An exposed strand edge poses two chemical problems at once: its backbone needs hydrogen-bond partners, while the greasy side chains beside it need cover from water. The site on the target, the YcgL domain-containing protein SO_2575 from Shewanella oneidensis, combines such an edge with a loop of charged and hydrophobic residues.

Target sequence: MLCAVYKSSRKADTYLFVNKRDCFDDVPQALLDMFGVPQLVMVFPIVKRESLGIADINKVRAALEEKGFYLQIPPPQVNLLAEHRENLGIKD

Starting minibinder, 69 residues: MIIRIYVRIRSERAFQRAVFLFFRLERIFKRLFPGMKVRAQAEYREGEEADILIMEYRIFPPGEEEENN

The predicted pose of the binder on its target:
Amino acid sequence: MLCAVYKSSRKADTYLFVNKRDCFDDVPQALLDMFGVPQLVMVFPIVKRESLGIADINKVRAALEEKGFYLQIPPPQVNLLAEHRENLGIKD
Amino acid sequence: MIIRIYVRIRSERAFQRAVFLFFRLERIFKRLFPGMKVRAQAEYREGEEADILIMEYRIFPPGEEEENN
């Protein structure tokens, strides 16, 4: 089973996971309107993966099986972590 | 400019490290080419001897990629 990951053009650090590249049939239209034009980021097999870095892959896999999509928005903890602000070159 | 990096995936840990590198290199390229657009994409390919994560970075000036490419 492949997973396709898309980055939002409208919302920072927001990612949409679907079961098939270029297929958003299972994604509610209101979500797609908010998400904007999807930019493909990654395609990979999701079975038995343990980590992806940007999302909890176990949650992603469960949502793909249940609903056909998973929306990852930046959690406040991750966006407020010092490494994020440091990596953004704060005041550089 | 297009930069492609091929990482052999021999274990789950190798996959996790490759994904981490994928996102880190995107940030590095954005710093190395300020004012440029950086589009990063990765594709996992299963192979006969080893799987490969193909990481592709397209680096281009703003506004020029809108033509028929």

Every structure and binding effect here is computed, and nothing is measured.

In the starting model, the binder's second strand pairs with the target's edge. A42 makes backbone hydrogen bonds to target V41 and V43, and Y44 bonds to target V43. From the binder's helix, F15, V19, F22 and F23 cover a patch that includes target V41, M42, F44, L52 and I54, while E12 forms a salt bridge with target R49. Residues belong to the binder unless labelled as the target's. Each variant is built on and compared with the working design, the best so far.

## Variant 1

F23W/E43K/Y44S alters both helix and strand. F23 rests on target V41, M42 and I54, E43 grazes target V43, and Y44 lies against target F44, P45 and R49. The variant scores far below the starting design, with no reliable bound arrangement. Losing the tyrosine ring or crowding the patch with tryptophan could each be responsible.

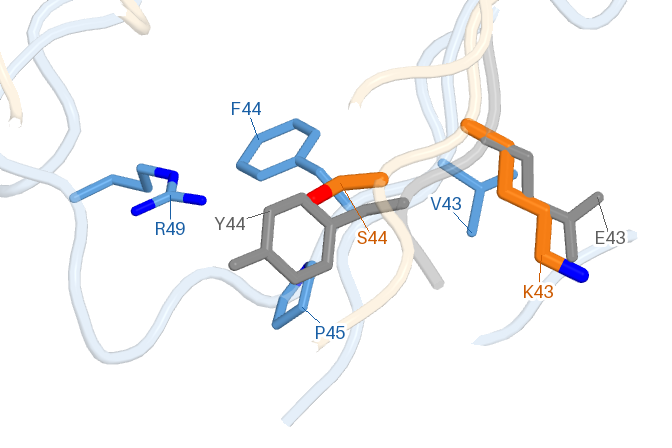
Y44S and E43K beside target V43, F44, P45 and R49, with old side chains gray, new ones orange and target residues blue. The close-ups each come from a single predicted structure, whose polar contacts are dashed; the description keeps to bonds found in a majority of the models.

## Variant 2

In Q16H/Q41F/A42E/Y44Q, both strand-pairing residues change, along with Q16, which touches target S51, and Q41, which brushes target L40 and V41. Predicted binding is far weaker, and the binder cannot be placed with confidence. A glutamate where alanine met target M42 may bury a charge, though no swap is tested alone.

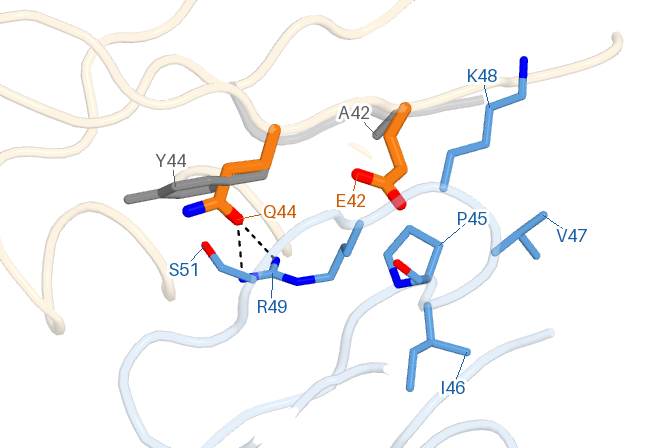
Y44Q and A42E near target P45 through R49 and S51, with the old binder overlaid on the new pose.

## Variant 3

F20M/L53F/M55L/E67N replaces four residues that lack steady target contact. The modelled interface improves slightly, and this becomes the working design. F53 now reaches target M42 from the third strand. Aromatic rings pack well against methionine, which may explain the gain, although the other swaps could contribute.

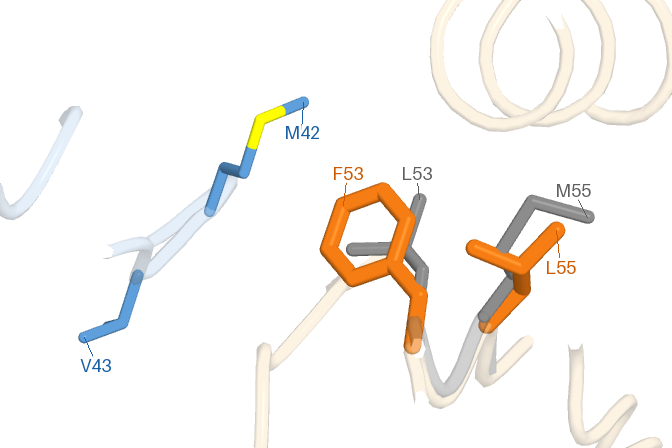
L53F and M55L with target M42 and V43.

## Variant 4

R45K/E65K/E66D changes one strand residue and two in the tail, none in steady contact with the target. The variant scores about level with the working design and is set aside. The new residues also stay clear of the target. Elsewhere, M20 picks up target N87 and L88, while V19 loses target L52.

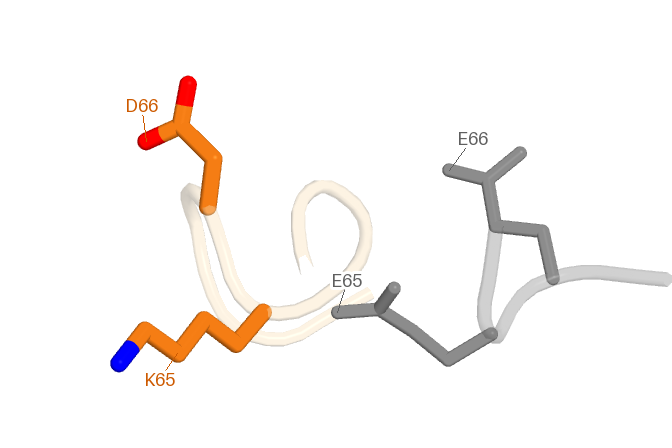
E65K and E66D, with the old binder overlaid on the new pose and no target residue close enough to draw.

## Variant 5

Of the residues replaced in A14D/F22H/R45K, only F22 engages the target, lying against its V41 and M42. The variant is predicted to bind more tightly, and all three swaps carry forward. H22 hydrogen-bonds to the backbone of target V41. Histidine plausibly suits this spot because it keeps a flat ring while satisfying a polar group on the strand edge, which phenylalanine cannot do.

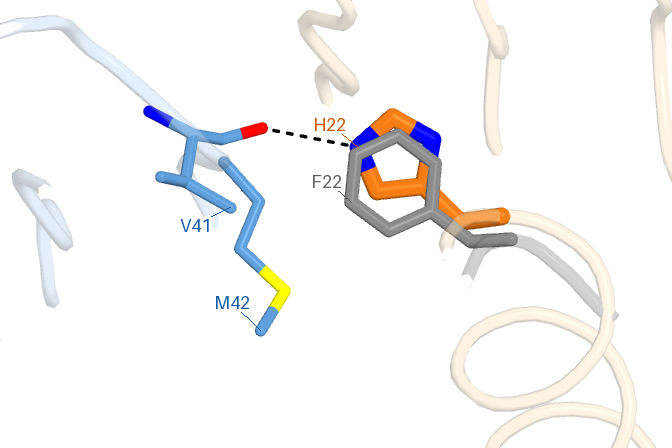
F22H beside target V41 and M42.

## Variant 6

I5V/R8I/I54V/P61A involves three strand positions and a loop proline, all without steady target contact. The modelled interface is essentially as good as before, so the working design stays. The new side chains remain off the interface. F23 gains target Y15, and Q16 trades its hydrogen bond to target S51 for simple packing.

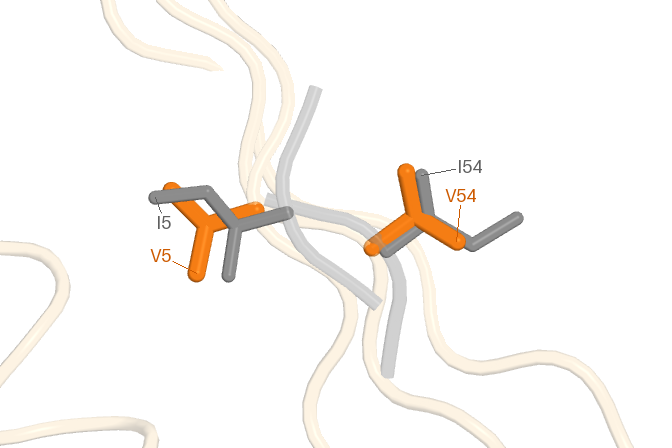
I5V and I54V, with no target residue close enough to draw.

## Variant 7

H22F/Y44E removes the histidine bonded to target V41 and the ring lying on target F44 and P45. It scores below the working design. F22 returns to packing against target V41 and M42. E44 keeps the backbone bond and both neighbours, and adds a salt bridge to target R49. That charge pair apparently cannot repay the loss of the histidine's bond, the tyrosine's broad surface, or both.

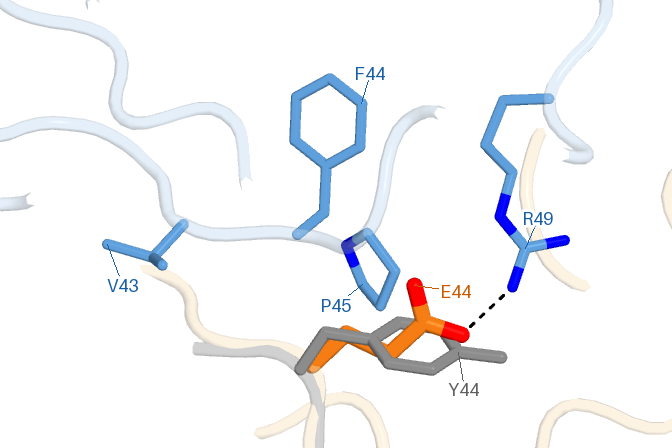
Y44E with target V43, F44, P45 and R49, the old binder overlaid on the new pose.

## Variant 8

D14A/H22F restores two starting residues. D14 has no steady target partner, whereas H22 bonds to target V41. The modelled interface deteriorates. F22 again offers packing in place of a hydrogen bond, and A42 loses its contact with target M42. This supports a role for the histidine, though an effect of position 14 cannot be excluded.

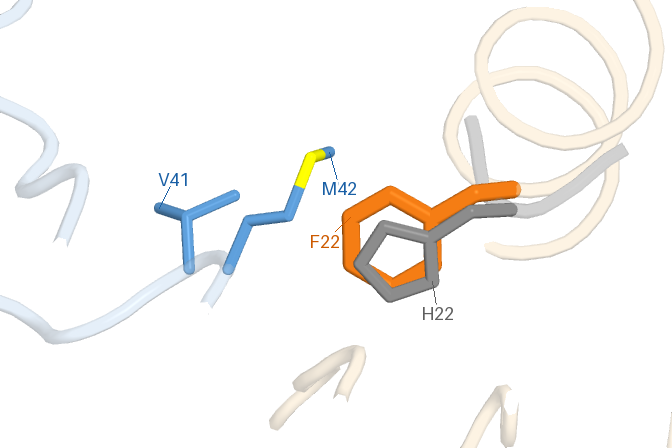
H22F beside target V41 and M42.

## Variant 9

I5V/R8I/M36R/A50H repeats two swaps from variant 6 and adds two in loops, all at positions without steady target contact. Predicted binding is slightly tighter, making this the working design. None of the new residues engages the target, so the contacts leave the small gain unexplained.

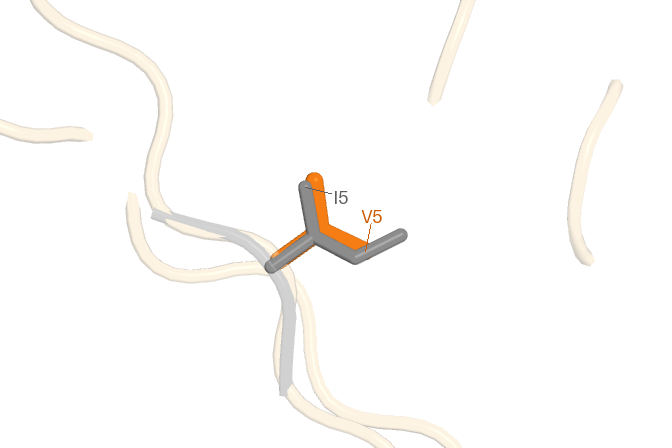
I5V, with the old binder overlaid on the new pose and no target residue close enough to draw.

## Variant 10

F23D/A42M/Y44T/N68M changes F23 on the hydrophobic patch, A42 against target M42, Y44 against target F44 and P45, and a free tail residue. The variant scores far below the working design and yields no dependable complex. Aspartate would be costly to bury among nonpolar groups, methionine may crowd the paired strands, and threonine offers less cover than tyrosine. Any of these could contribute.

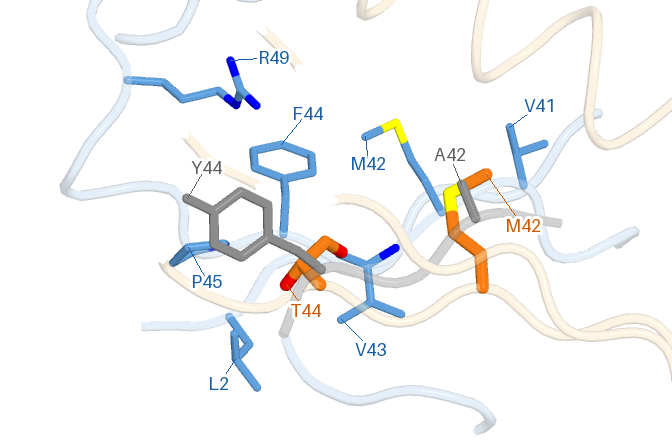
Y44T and A42M with target L2, V41 through P45, and R49.

## Variant 11

E12W/N68I pairs a helix swap with another at the free tail position. E12 forms a salt bridge with target R49 and a hydrogen bond to the backbone of target E50. The variant is predicted to bind far more weakly, and its placement is uncertain. Tryptophan is bulky and cannot reproduce the carboxylate's interactions, so it is the likelier cause.

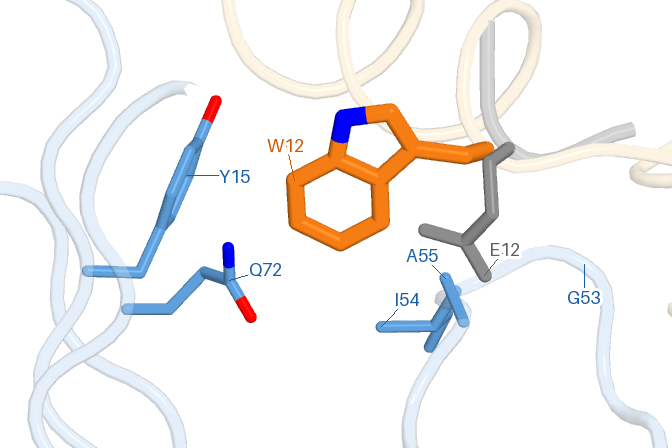
E12W with target Y15, G53, I54, A55 and Q72, the old binder overlaid on the new pose.

## Variant 12

R27Y/Q41M replaces an arginine that skims target L88 and a glutamine that rests on target L40. The result scores below the working design. Y27 settles against target L88 and M41 keeps target L40, while new contacts form with target H84 and D92. A42, however, loses target M42. Extra contacts near the target's C-terminus may be worth less than a close fit at the strand.

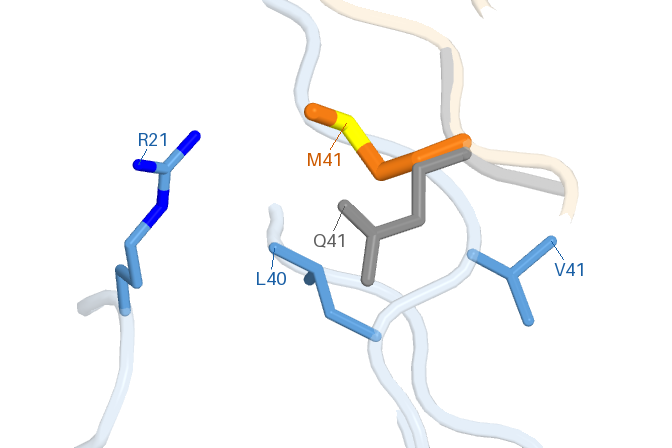
Q41M with target R21, L40 and V41.

## Variant 13

M20F/Y44E/F53L/P62A takes rings away from position 44, on target F44 and P45, and position 53, on target M42. M20 and P62 have no steady target partners. Predicted binding weakens. E44 again bridges to target R49, but L53 falls short of target M42, and F23 loses that contact too. Reduced aromatic cover is a plausible reason, this time with H22 still present.

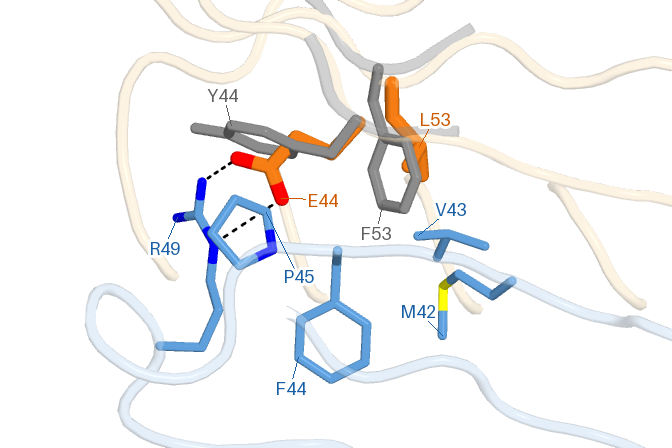
Y44E and F53L with target M42 through P45 and R49.

## Variant 14

P61A/E66D changes two tail residues, neither in steady contact with the target. The variant scores above the working design and replaces it. A61 and D66 make no steady contacts either, and each appeared earlier in a variant with a level outcome. The contacts offer no explanation.

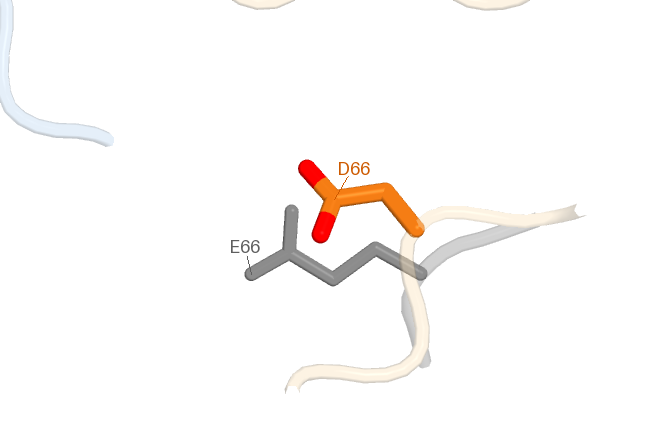
E66D, with no target residue close enough to draw.

## Variant 15

S11N/E12D/Q16T/G63D shortens E12, which holds target R49 and E50, and Q16, which hydrogen-bonds to target S51. S11 and G63 lack steady contacts. The modelled interface deteriorates sharply. D12 keeps the salt bridge, and both D12 and T16 bond to the backbone of target S51, but D12 now sits close to the negative charge of target E50. Repulsion and shorter reach may outweigh those bonds, although the four swaps are not separated.

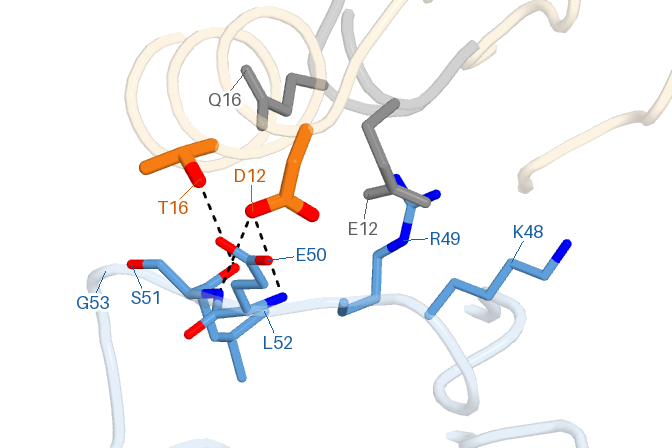
E12D and Q16T beside the target loop from K48 through G53.

## Variant 16

I52T/F53L/A61P/D66E reverses the two tail swaps and alters the third strand. Only F53, on target M42, has a steady contact beforehand. The variant scores far below the working design. Both L53 and F23 are out of contact with target M42, and R27 gains a salt bridge to target D13 while approaching the like charge of target R85. Uncovering the methionine fits variant 13, and the larger drop may reflect T52 or the reverted tail.

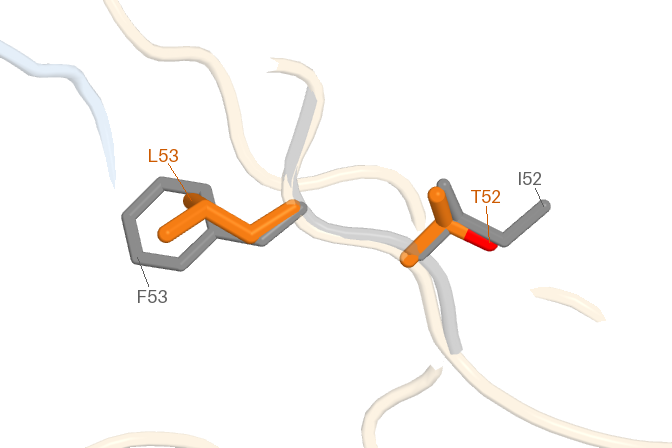
F53L and I52T, with the old binder overlaid on the new pose and no target residue close enough to draw.

## The resulting design

Variant 14 is the best overall. It scores far above the start, and its interface is predicted with confidence. It carries I5V/R8I/A14D/F20M/F22H/M36R/R45K/A50H/L53F/M55L/P61A/E66D/E67N.

Final sequence: MIIRVYVIIRSERDFQRAVMLHFRLERIFKRLFPGRKVRAQAEYKEGEEHDIFILEYRIFAPGEEDNNN

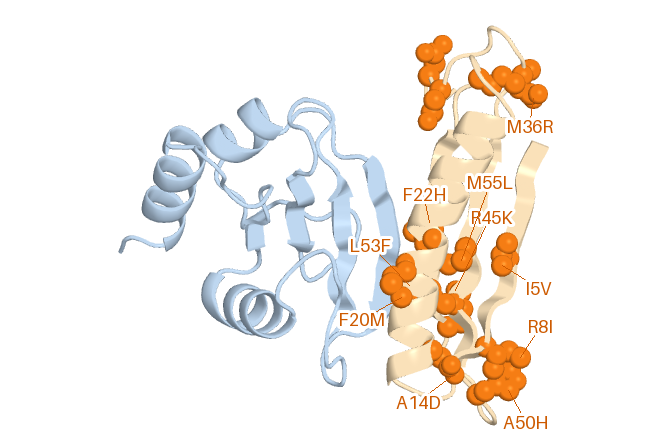
The final complex, with the target pale blue, the binder pale orange and side chains that differ from the start as orange spheres.

## What this target wants

The predictions favor a binder that pairs with the backbone of target V41 and V43, with a small alanine at position 42 and a tyrosine at 44 to cover target F44 and P45. Around this pairing they favor hydrophobic cover: F15 on target F44 and L52, and V19, F23 and F53 around target M42. The preferred polar groups have specific partners, with H22 bonding to the backbone of target V41, Q16 to target S51, and a full-length glutamate at 12 reaching target R49.

Mostly on evidence from combined swaps, the predictions disfavor a bulky or shortened residue at 12, larger residues at 42, tryptophan or aspartate at 23, and loss of the rings at 44 or 53. An added salt bridge or peripheral contact does not ensure a better modelled interface, particularly when central packing is lost. Some gains come from positions off the interface, for reasons the contacts do not reveal.